# Nanobody replacements at a helical site on a metallophosphoesterase

A surface that mixes exposed hydrocarbon with charge asks a binder to cover the first without leaving the second unpaired. On this target, a metallophosphoesterase from an unclassified Streptomyces, helices presented Leu52, Phe53, Phe76 and Leu80 alongside Asp51, Glu56 and Arg60, with a loop at Gly83 to Asp85. Every structure and binding outcome described here was predicted by computation, not measured.

Target sequence: MAGTRIHVVSDVHGNAKDLARAGEGADALVCLGDLVLFLDYRDHSRGIFPDLFGAEAATRVVELRTARRFEEARAFQRTLWAGIDREQALEAAVRRQYAELFAAFPTPTYATYGNVDVPRLWPEYARPSTP

Starting nanobody: QVQLVESGGGLVQPGGSLRLSCAASGSVSSFLVVGWYRQAPGEQRESVASMTQKGRIQYADSVKGRFTISRDNAKNTVALQMNSLKPEDTAVYYCHANLLADKELNEYWGQGTQVTVSS

Backbone model:
């Protein structure tokens, strides 16, 4: 009698490639959410912020924060966000991340949203095997 | 230094079209955010359309479906195509951009171009 293998992941943060690999060798994947990534300090091309403003802008924010120049980092971001509709841009960027991530889920995957996710968008992307 | 110069404003009848152009002395593909603002007499300046460095576009609700922002990297210009113009679109239109250069974020405004929609 063969046992059932279930892999559990969380804190995905936009990493569709790791998500696709997480199901290898298992009968199902359980995902505990936290799919959204805003800015990756190790790869400045990844996240919602560089998805909007590019990797150079993301690098500058990381540099300022790492140097503990927090007021300058906040002013930099405030200036950029003032030029666009923040809520609409964030929703569109989250939708782009969810489209990539949910398409990468192995079948079957059972998923729930976490603190950084946008629950009202979840039903549009969740498949029947990814609750 | 980057300079932004608008053109294409003028007088047009309701339902008409205009195309505004913003010529830049620097590369428009390097702007982190570029867009169009407008200010009608007695009102505050408001955002009309914007485009981020990665080409993410937004419009004010009042102009969605009628206005189109675009960027022409070869001509180094940003344009605003305005269709189905209404009297409420009457305003001075300003080109606006943010550029990151030498680790500093710089803000640039054009001089403004008048758009008047009237019978």
């Amino acid at each position: 009698m063969a046992g059932t293998r279930i892999h559990v992941v969380s804190d995905v943060h936009g990493n569709a490639k790791d998500l696709a690999r997480a199901g290898e060798g298992a009968d199902a994947l359980v995902c505990l959410g936290d799919l959204v990534l805003f800015l990756d300090y190790r790869d400045h091309s990844r996240g919602i912020f560089p998805d909007l403003f590019g990797a150079e802008a993301a690098t500058r924010v990381v540099e300022l924060r790492t140097a503990r120049r927090f007021e300058e980092a906040r002013a930099f971001q405030r200036t950029l966000w003032a030029g666009i509709d923040r809520e609409q841009a964030l929703e569109a960027a989250v939708r782009r991340q969810y489209a990539e991530l949910f398409a990468a889920f192995p079948t079957p995957t059972y998923a729930t949203y976490g603190n950084v996710d946008v629950p009202r968008l979840w039903p549009e992307y969740a498949r029947p095997s990814t609750p | 230094q980057v300079q932004l110069v608008e053109s294409g404003g003028g007088l047009v009848q309701p339902g008409g079209s205009l195309r505004l152009s913003c010529a830049a002395s620097g590369s428009v593909s390097s702007f982190l955010v570029v867009g169009w603002y407008r200010q009608a007499p007695g009102e505050q300046r408001e955002s009309v359309a914007s485009m981020t460095q990665k080409g993410r576009i937004q419009y004010a609700d009042s102009v969605k479906g009628r206005f189109t922002i675009s960027r022409d990297n070869a001509k180094n210009t940003v344009a605003l195509q305005m269709n189905s113009l209404k009297p409420e679109d009457t305003a001075v239109y300003y080109c606006h951009a943010n550029l990151l250069a030498d680790k500093e974020l710089n803000e640039y405004w054009g001089q403004g171009t008048q758009v008047t929609v009237s019978s």

Both chains were numbered sequentially, without an antibody numbering scheme. Each trial made two replacements in the running best nanobody.

## CDR2 at the edge of the site

Trial 1 combined K54R and R56Y. Binder Lys54 had lain against target Asp51, Leu52 and Gly54, while binder Arg56 formed a salt bridge with target Asp51 but sat near the like-charged Arg96. Against the starting design, the variant was predicted to bind tighter, and it became the running best. Arg54 kept the lysine's contacts, and Tyr56 met target Leu52, Ala89 and Ala92, hydrogen-bonding to the Ala89 backbone. Relief of repulsion may have helped, although neither replacement was tested alone.

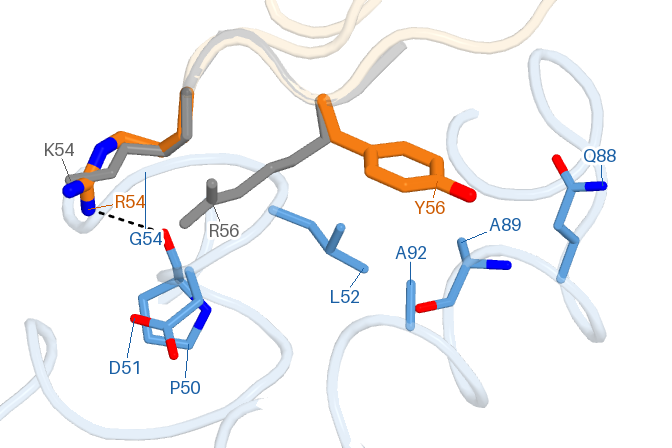
K54R and R56Y near target Asp51, Leu52 and Ala89, with old side chains gray, new ones orange and target residues blue. These views use one predicted model apiece and draw its polar contacts as dashes; some don't hold up in repeat predictions, and the text doesn't count them.

Trial 2 introduced R54G and Y56D, removing the arginine beside target Asp51 and the ring against Leu52, Ala89 and Ala92. The computed result was essentially no change in affinity, and the running best stood. Binder Gly54 retained the backbone hydrogen bond to target Leu52, and Asp56 still touched Leu52 and Ala89. This edge apparently did not require large side chains.

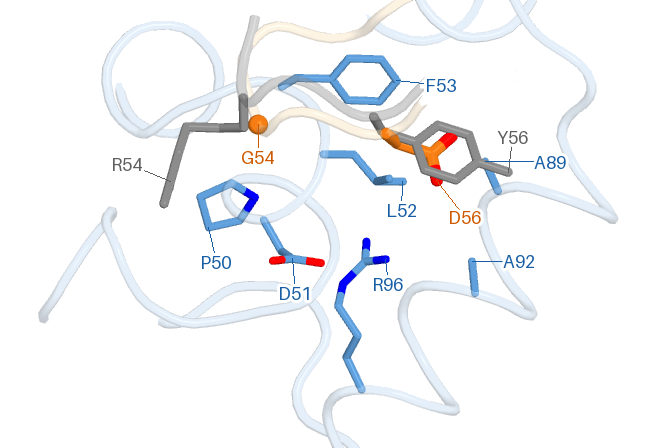
Y56D and R54G near target Asp51, Leu52, Ala89 and Arg96.

## The hydrophobic patch and its flanks

Trial 3 made T52V and L105V. Binder Thr52 had hydrogen-bonded to the target's Leu52 backbone and touched Phe53 and Ile84; in CDR3, Leu105 covered target Phe76, Thr79 and Leu80. The variant was expected to bind about as tightly as the running best and was not kept. Val52 could not form the side-chain hydrogen bond, and Val105 fell short of target Leu80. A new salt bridge from binder Arg54 to target Asp51 may have compensated.

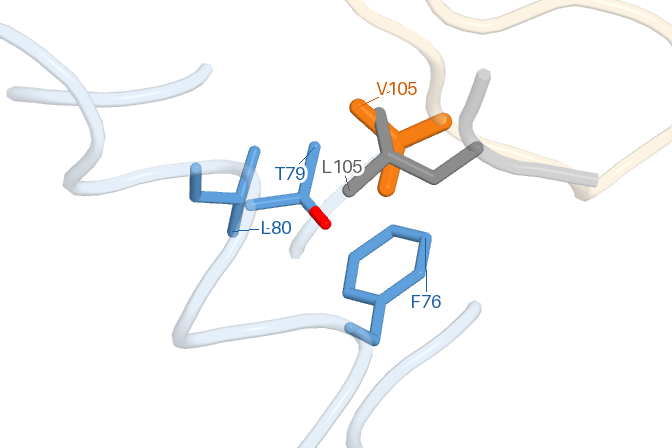
L105V beside target Phe76, Thr79 and Leu80.

Trial 4 paired L105V with L32F, at a CDR1 leucine resting on target Ala57 and Leu80. These replacements greatly reduced predicted affinity. Phe32 additionally reached target Phe76, but binder Leu100 lost that ring, and Lys103 lost its hydrogen bond to target Arg60. Since Val105 had been tolerated in trial 3, the likelier cause was the bulkier Phe32 crowding CDR3.

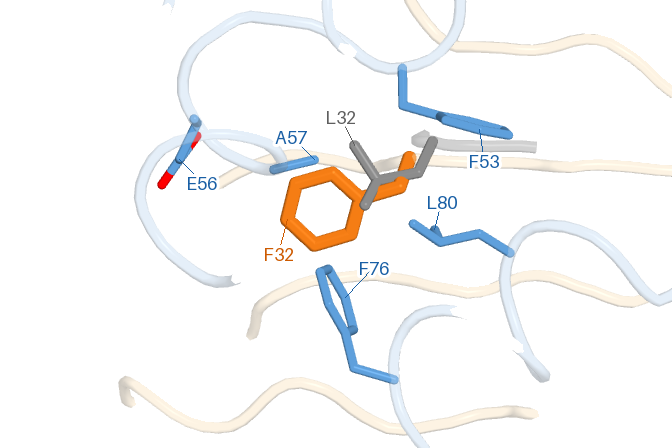
L32F among target Phe53, Ala57, Phe76 and Leu80.

Trial 5 brought S50R and Y56E. Binder Ser50 had only grazed target Gly83 and Ile84, and Tyr56 lay against Leu52, Ala89 and Ala92. The variant was modelled to bind far more weakly than the running best. No reliable binding arrangement emerged, so its contacts could not be interpreted. Position 56 had already accepted an acid, which suggested that arginine was too large for position 50.

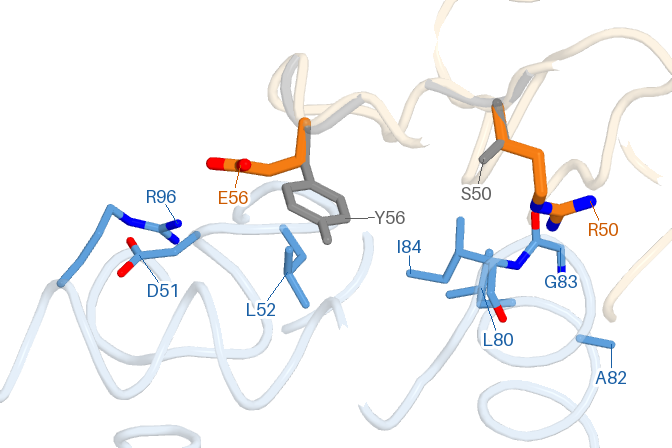
Y56E and S50R laid onto the earlier design's pose, near target Leu52, Gly83 and Ile84.

Trial 6 made S29N, at a serine just brushing target Glu56, and R54Y, at the arginine spanning Asp51, Leu52 and Gly54. The prediction was a large loss in affinity. Asn29 found no lasting partner, while Tyr54 touched only target Gly54 and lacked the backbone hydrogen bond to Leu52. As glycine had been tolerated here, the ring may have displaced the loop, although Asn29 could also have contributed.

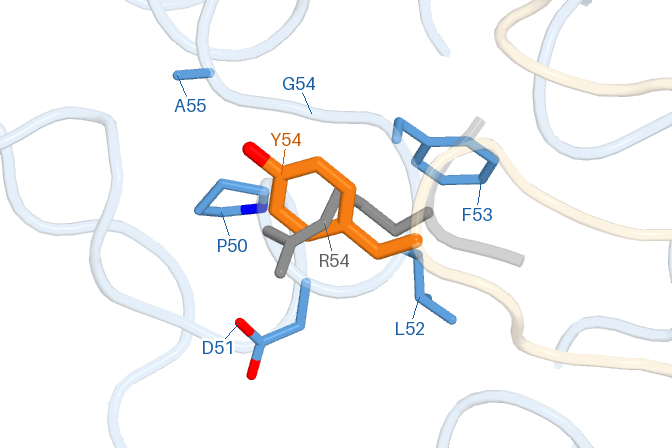
R54Y beside target Asp51, Leu52 and Gly54.

## Along the CDR2 contact face

Trial 7 combined Q53A, at a glutamine resting on target Phe53, with Y56R, which removed the tyrosine from Leu52, Ala89 and Ala92. The variant was expected to bind much as the running best did, and it was set aside. Ala53 still reached target Phe53, and Arg56 recovered both the Asp51 salt bridge and the proximity to Arg96. This cautioned against crediting the first trial to tyrosine alone.

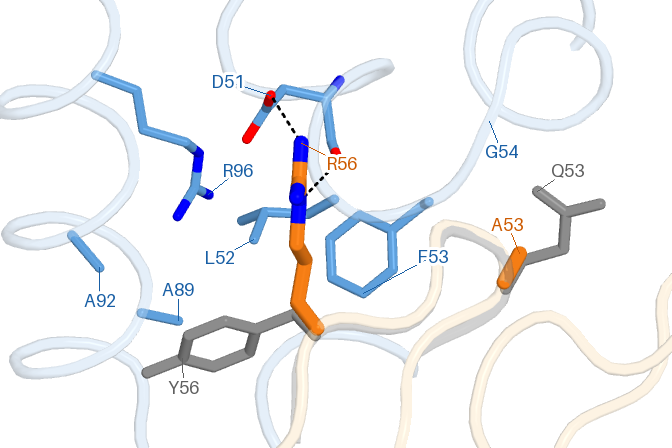
Y56R and Q53A near target Asp51, Phe53 and Arg96.

Trial 8 introduced R54K and Q58T. Binder Arg54 had contacted target Asp51, Leu52 and Gly54, while Gln58 touched Ile84, Asp85 and Gln88, hydrogen-bonding to the last two. The replacements enhanced predicted affinity, and both were carried forward. Lys54 reproduced the arginine's contacts. Thr58 gave up target Gln88 but kept the Asp85 backbone bond, while binder Ser50 settled against target Gly83 and Tyr56 against Ile84. The shorter threonine may have let this loop sit closer, though its effect was not isolated.

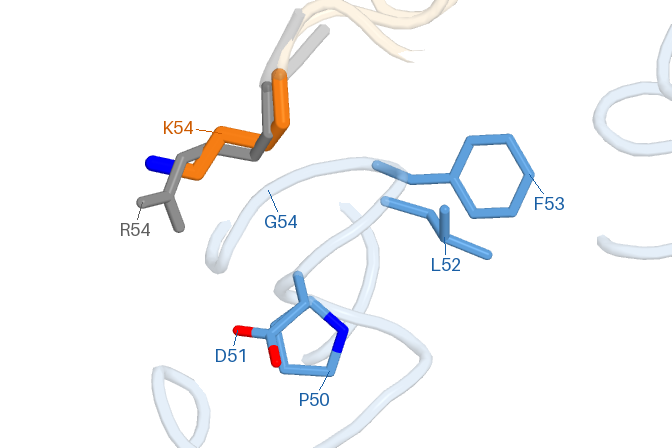
R54K beside target Asp51, Leu52 and Gly54.

Trial 9 made S50T and K54Q. The serine had hydrogen-bonded to the target's Gly83 backbone, and the lysine's backbone to that of Leu52. Compared with the running best, the variant was predicted to bind more weakly. Thr50 kept its bond, but Gln54 did not, and binder Leu32 and Val33 lost target Ala57 and Leu80, respectively. A small shift of the whole interface seemed more plausible than loss of charge alone, since uncharged Gly54 had been tolerated.

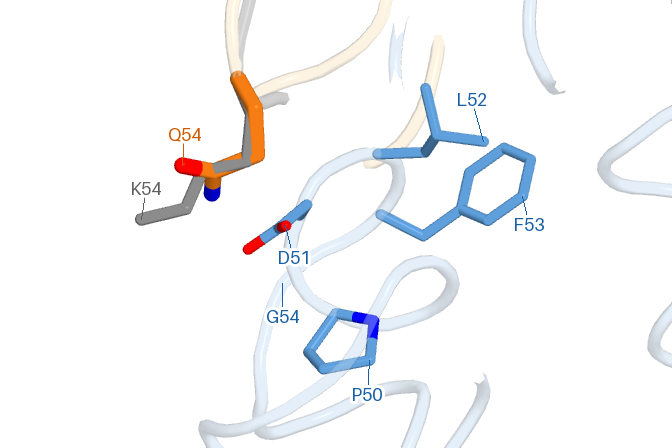
K54Q beside target Asp51, Leu52 and Gly54.

Trial 10 paired T58Y, at the threonine bonded to the target's Asp85 backbone, with N98T, at a CDR3 asparagine only marginally touching Thr79 and Leu80. The calculation gave a loss in affinity. Thr98 remained marginal, while Tyr58 spread over target Gly83 to Asp85 without the hydrogen bond. Binder Leu32 and Val33 again lost contacts, suggesting that the ring had shifted the nanobody off the hydrophobic patch.

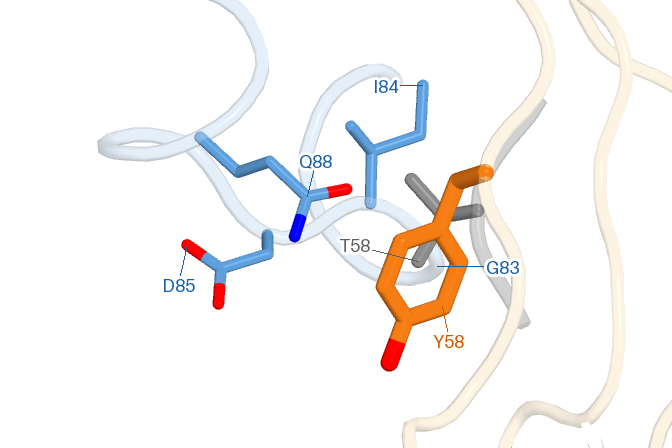
T58Y against target Gly83, Ile84 and Asp85.

## The CDR1 and CDR3 side of the site

Trial 11 made L32V and E107S, shortening the leucine on target Ala57 and Leu80 and the glutamate against Thr79. The variant was expected to bind far less tightly than the running best. The nanobody adopted a different pose, with Val32 against target Leu52 and Ala89 and Ser107 without a stable contact. Either shortened side chain may have removed support for the original orientation.

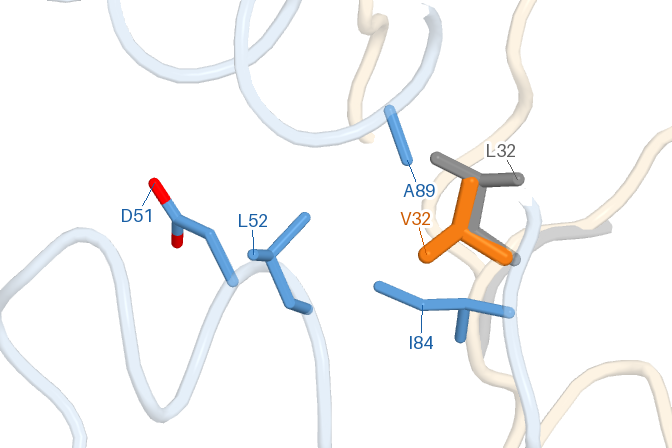
L32V near target Leu52 and Ala89, with the old binder laid onto the new pose.

Trial 12 introduced S30R and Q53K. Binder Ser30 had no persistent partner, and Gln53 now only skimmed target Leu52, Phe53 and Gly54. The replacements raised predicted affinity, and the variant became the running best. Arg30 formed a salt bridge with target Glu56, and Lys53 lay against Phe53. Positive charge near the acid and a long aliphatic stem over the ring were both plausible contributors.

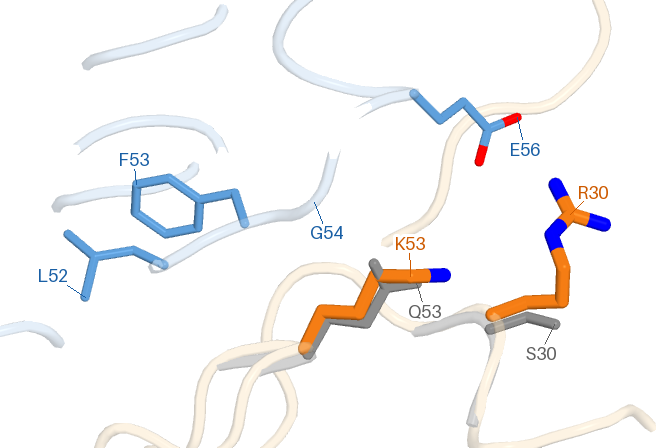
Q53K and S30R near target Phe53 and Glu56.

Trial 13 combined N98H, at the asparagine skirting target Thr79 and Leu80, with K103D, at a lysine that leaned on Arg60 and bonded to it through its backbone. The variant was modelled to bind much more weakly than the running best. His98 touched target Thr79, and Asp103 kept the Arg60 contacts but approached Glu63. Repulsion between the acids was a possible cause, as was disturbance by the histidine, since binder Glu107 lost target Thr79.

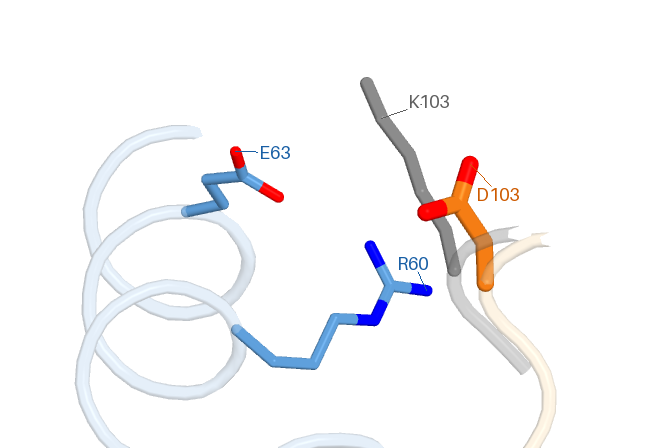
K103D beside target Arg60 and Glu63.

Trial 14 made V33W, at a valine between target Phe53 and Leu80, and E107T, at the glutamate against Thr79. The computed outcome was a large loss in affinity. The complex could not be modelled with confidence. Tryptophan probably exceeded the space available, but both trials that replaced binder Glu107 fared very poorly, so that change could not be discounted.

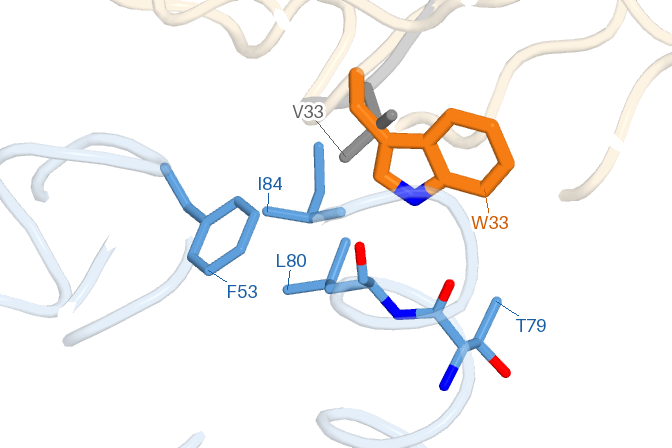
V33W laid onto the earlier design's pose, near target Phe53, Leu80 and Ile84.

## Around target Phe76 and the CDR2 rim

Trial 15 brought Y56L and L105R. Binder Tyr56 had touched target Leu52, Ile84 and Ala89 and hydrogen-bonded to Gln88 and Ala89; Leu105 covered Phe76, Thr79 and Leu80. The variant was expected to bind less tightly than the running best. Leu56 retained only target Ala89, Arg105 made no sustained contact, and binder Lys54 lost its backbone bond. A charged group was probably ill suited to the nonpolar patch, although the CDR2 losses may also have mattered.

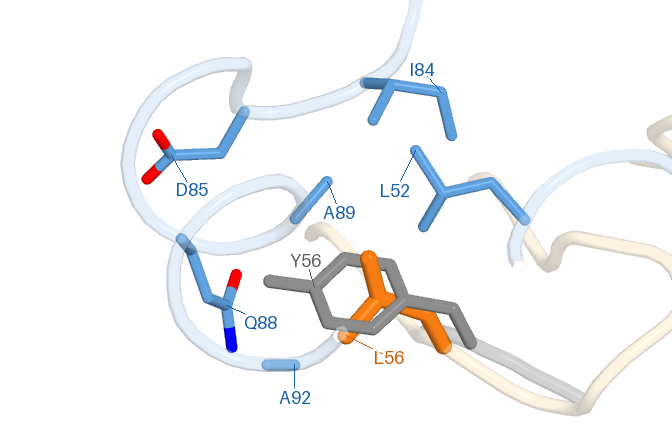
Y56L near target Leu52, Ile84, Gln88 and Ala89.

Trial 16 paired S50G, removing the hydroxyl bonded to target Gly83, with L100I, at a leucine touching Glu56, Arg60 and Phe76. The replacements were roughly neutral for predicted affinity and were not kept. Gly50 made little contact, and Ile100 lost target Arg60. New hydrogen bonds from binder Tyr37 and Ser47 to the target's Ala82 and Gly83 backbone may have offset these losses.

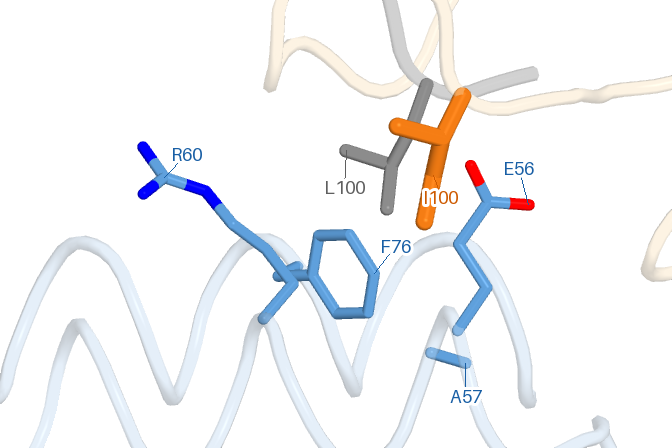
L100I among target Glu56, Arg60 and Phe76.

Trial 17 introduced K103Y and L105Y, replacing the lysine on target Arg60 and the leucine over Phe76, Thr79 and Leu80. Relative to the running best, the variant was predicted to bind far more weakly. Tyr103 kept only the backbone bond to target Arg60, and Tyr105 missed Leu80. The rings may have fitted poorly, but these modest contact changes did not explain so large a loss.

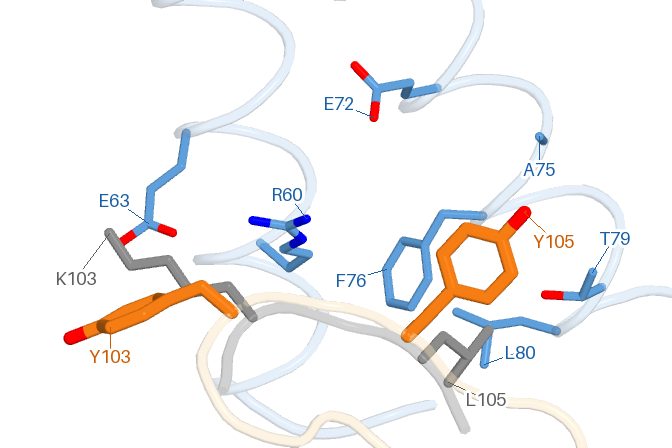
L105Y and K103Y near target Arg60, Phe76, Thr79 and Leu80.

Trial 18 made V33S and L100M, at the valine on target Phe53 and Leu80 and the leucine against Glu56, Arg60 and Phe76. The prediction was a loss in affinity. Met100 preserved the leucine's contacts, whereas Ser33 lost target Phe53 and scarcely reached Leu80. The small polar serine was therefore the likelier cause, leaving hydrophobic surface uncovered.

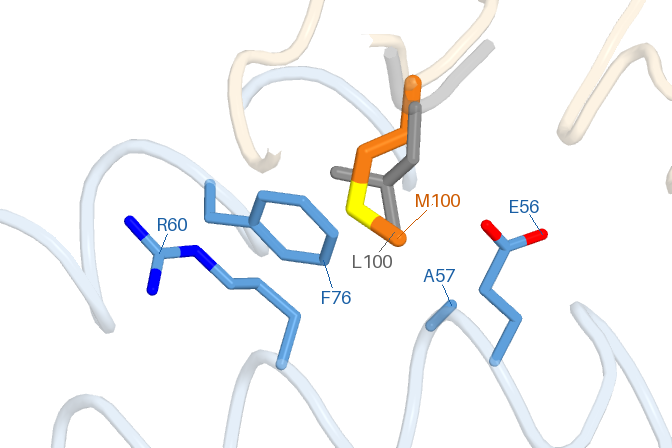
L100M among target Glu56, Arg60 and Phe76.

## What the target asked of a binder

The best design overall came from trial 12 and differed from the start by S30R, Q53K, R56Y and Q58T. Its interface was modelled with confidence, and it was predicted to bind far more tightly than the starting nanobody.

Final nanobody: QVQLVESGGGLVQPGGSLRLSCAASGSVSRFLVVGWYRQAPGEQRESVASMTKKGYITYADSVKGRFTISRDNAKNTVALQMNSLKPEDTAVYYCHANLLADKELNEYWGQGTQVTVSS

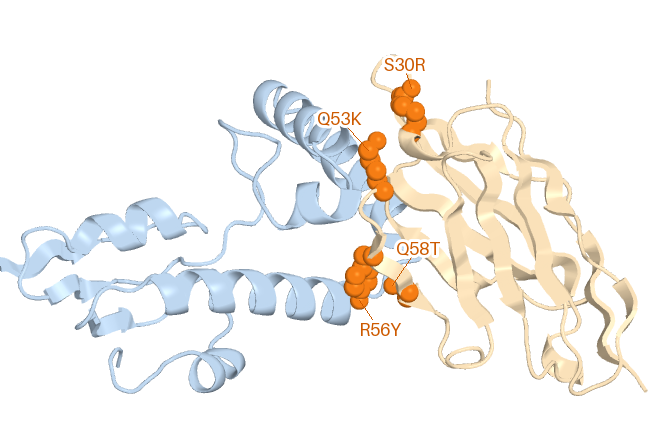
The final complex, with the target pale blue, the binder pale orange and side chains differing from the start as orange spheres.

The predictions favored moderately sized aliphatic side chains at binder positions 32, 33, 100 and 105, covering target Phe53, Phe76 and Leu80. Along CDR2, they favored a small residue at 50, lysine or arginine at 54 and threonine at 58, within a run of hydrogen bonds to the target's Leu52, Gly83 and Asp85 backbone. Position 56 was more permissive, with tyrosine retained. Around the edge, the favored combination was binder Arg30 paired with target Glu56, Lys53 over Phe53, Lys103 against Arg60 and Glu107 against Thr79.

Because replacements came in pairs, the cautions remained inferences. The predictions argued against aromatic rings at binder positions 32, 33, 54, 58, 103 and 105, arginine at 50 or 105, and an acid near target Glu63. They also disfavored shrinking binder Leu32, Val33 or Glu107.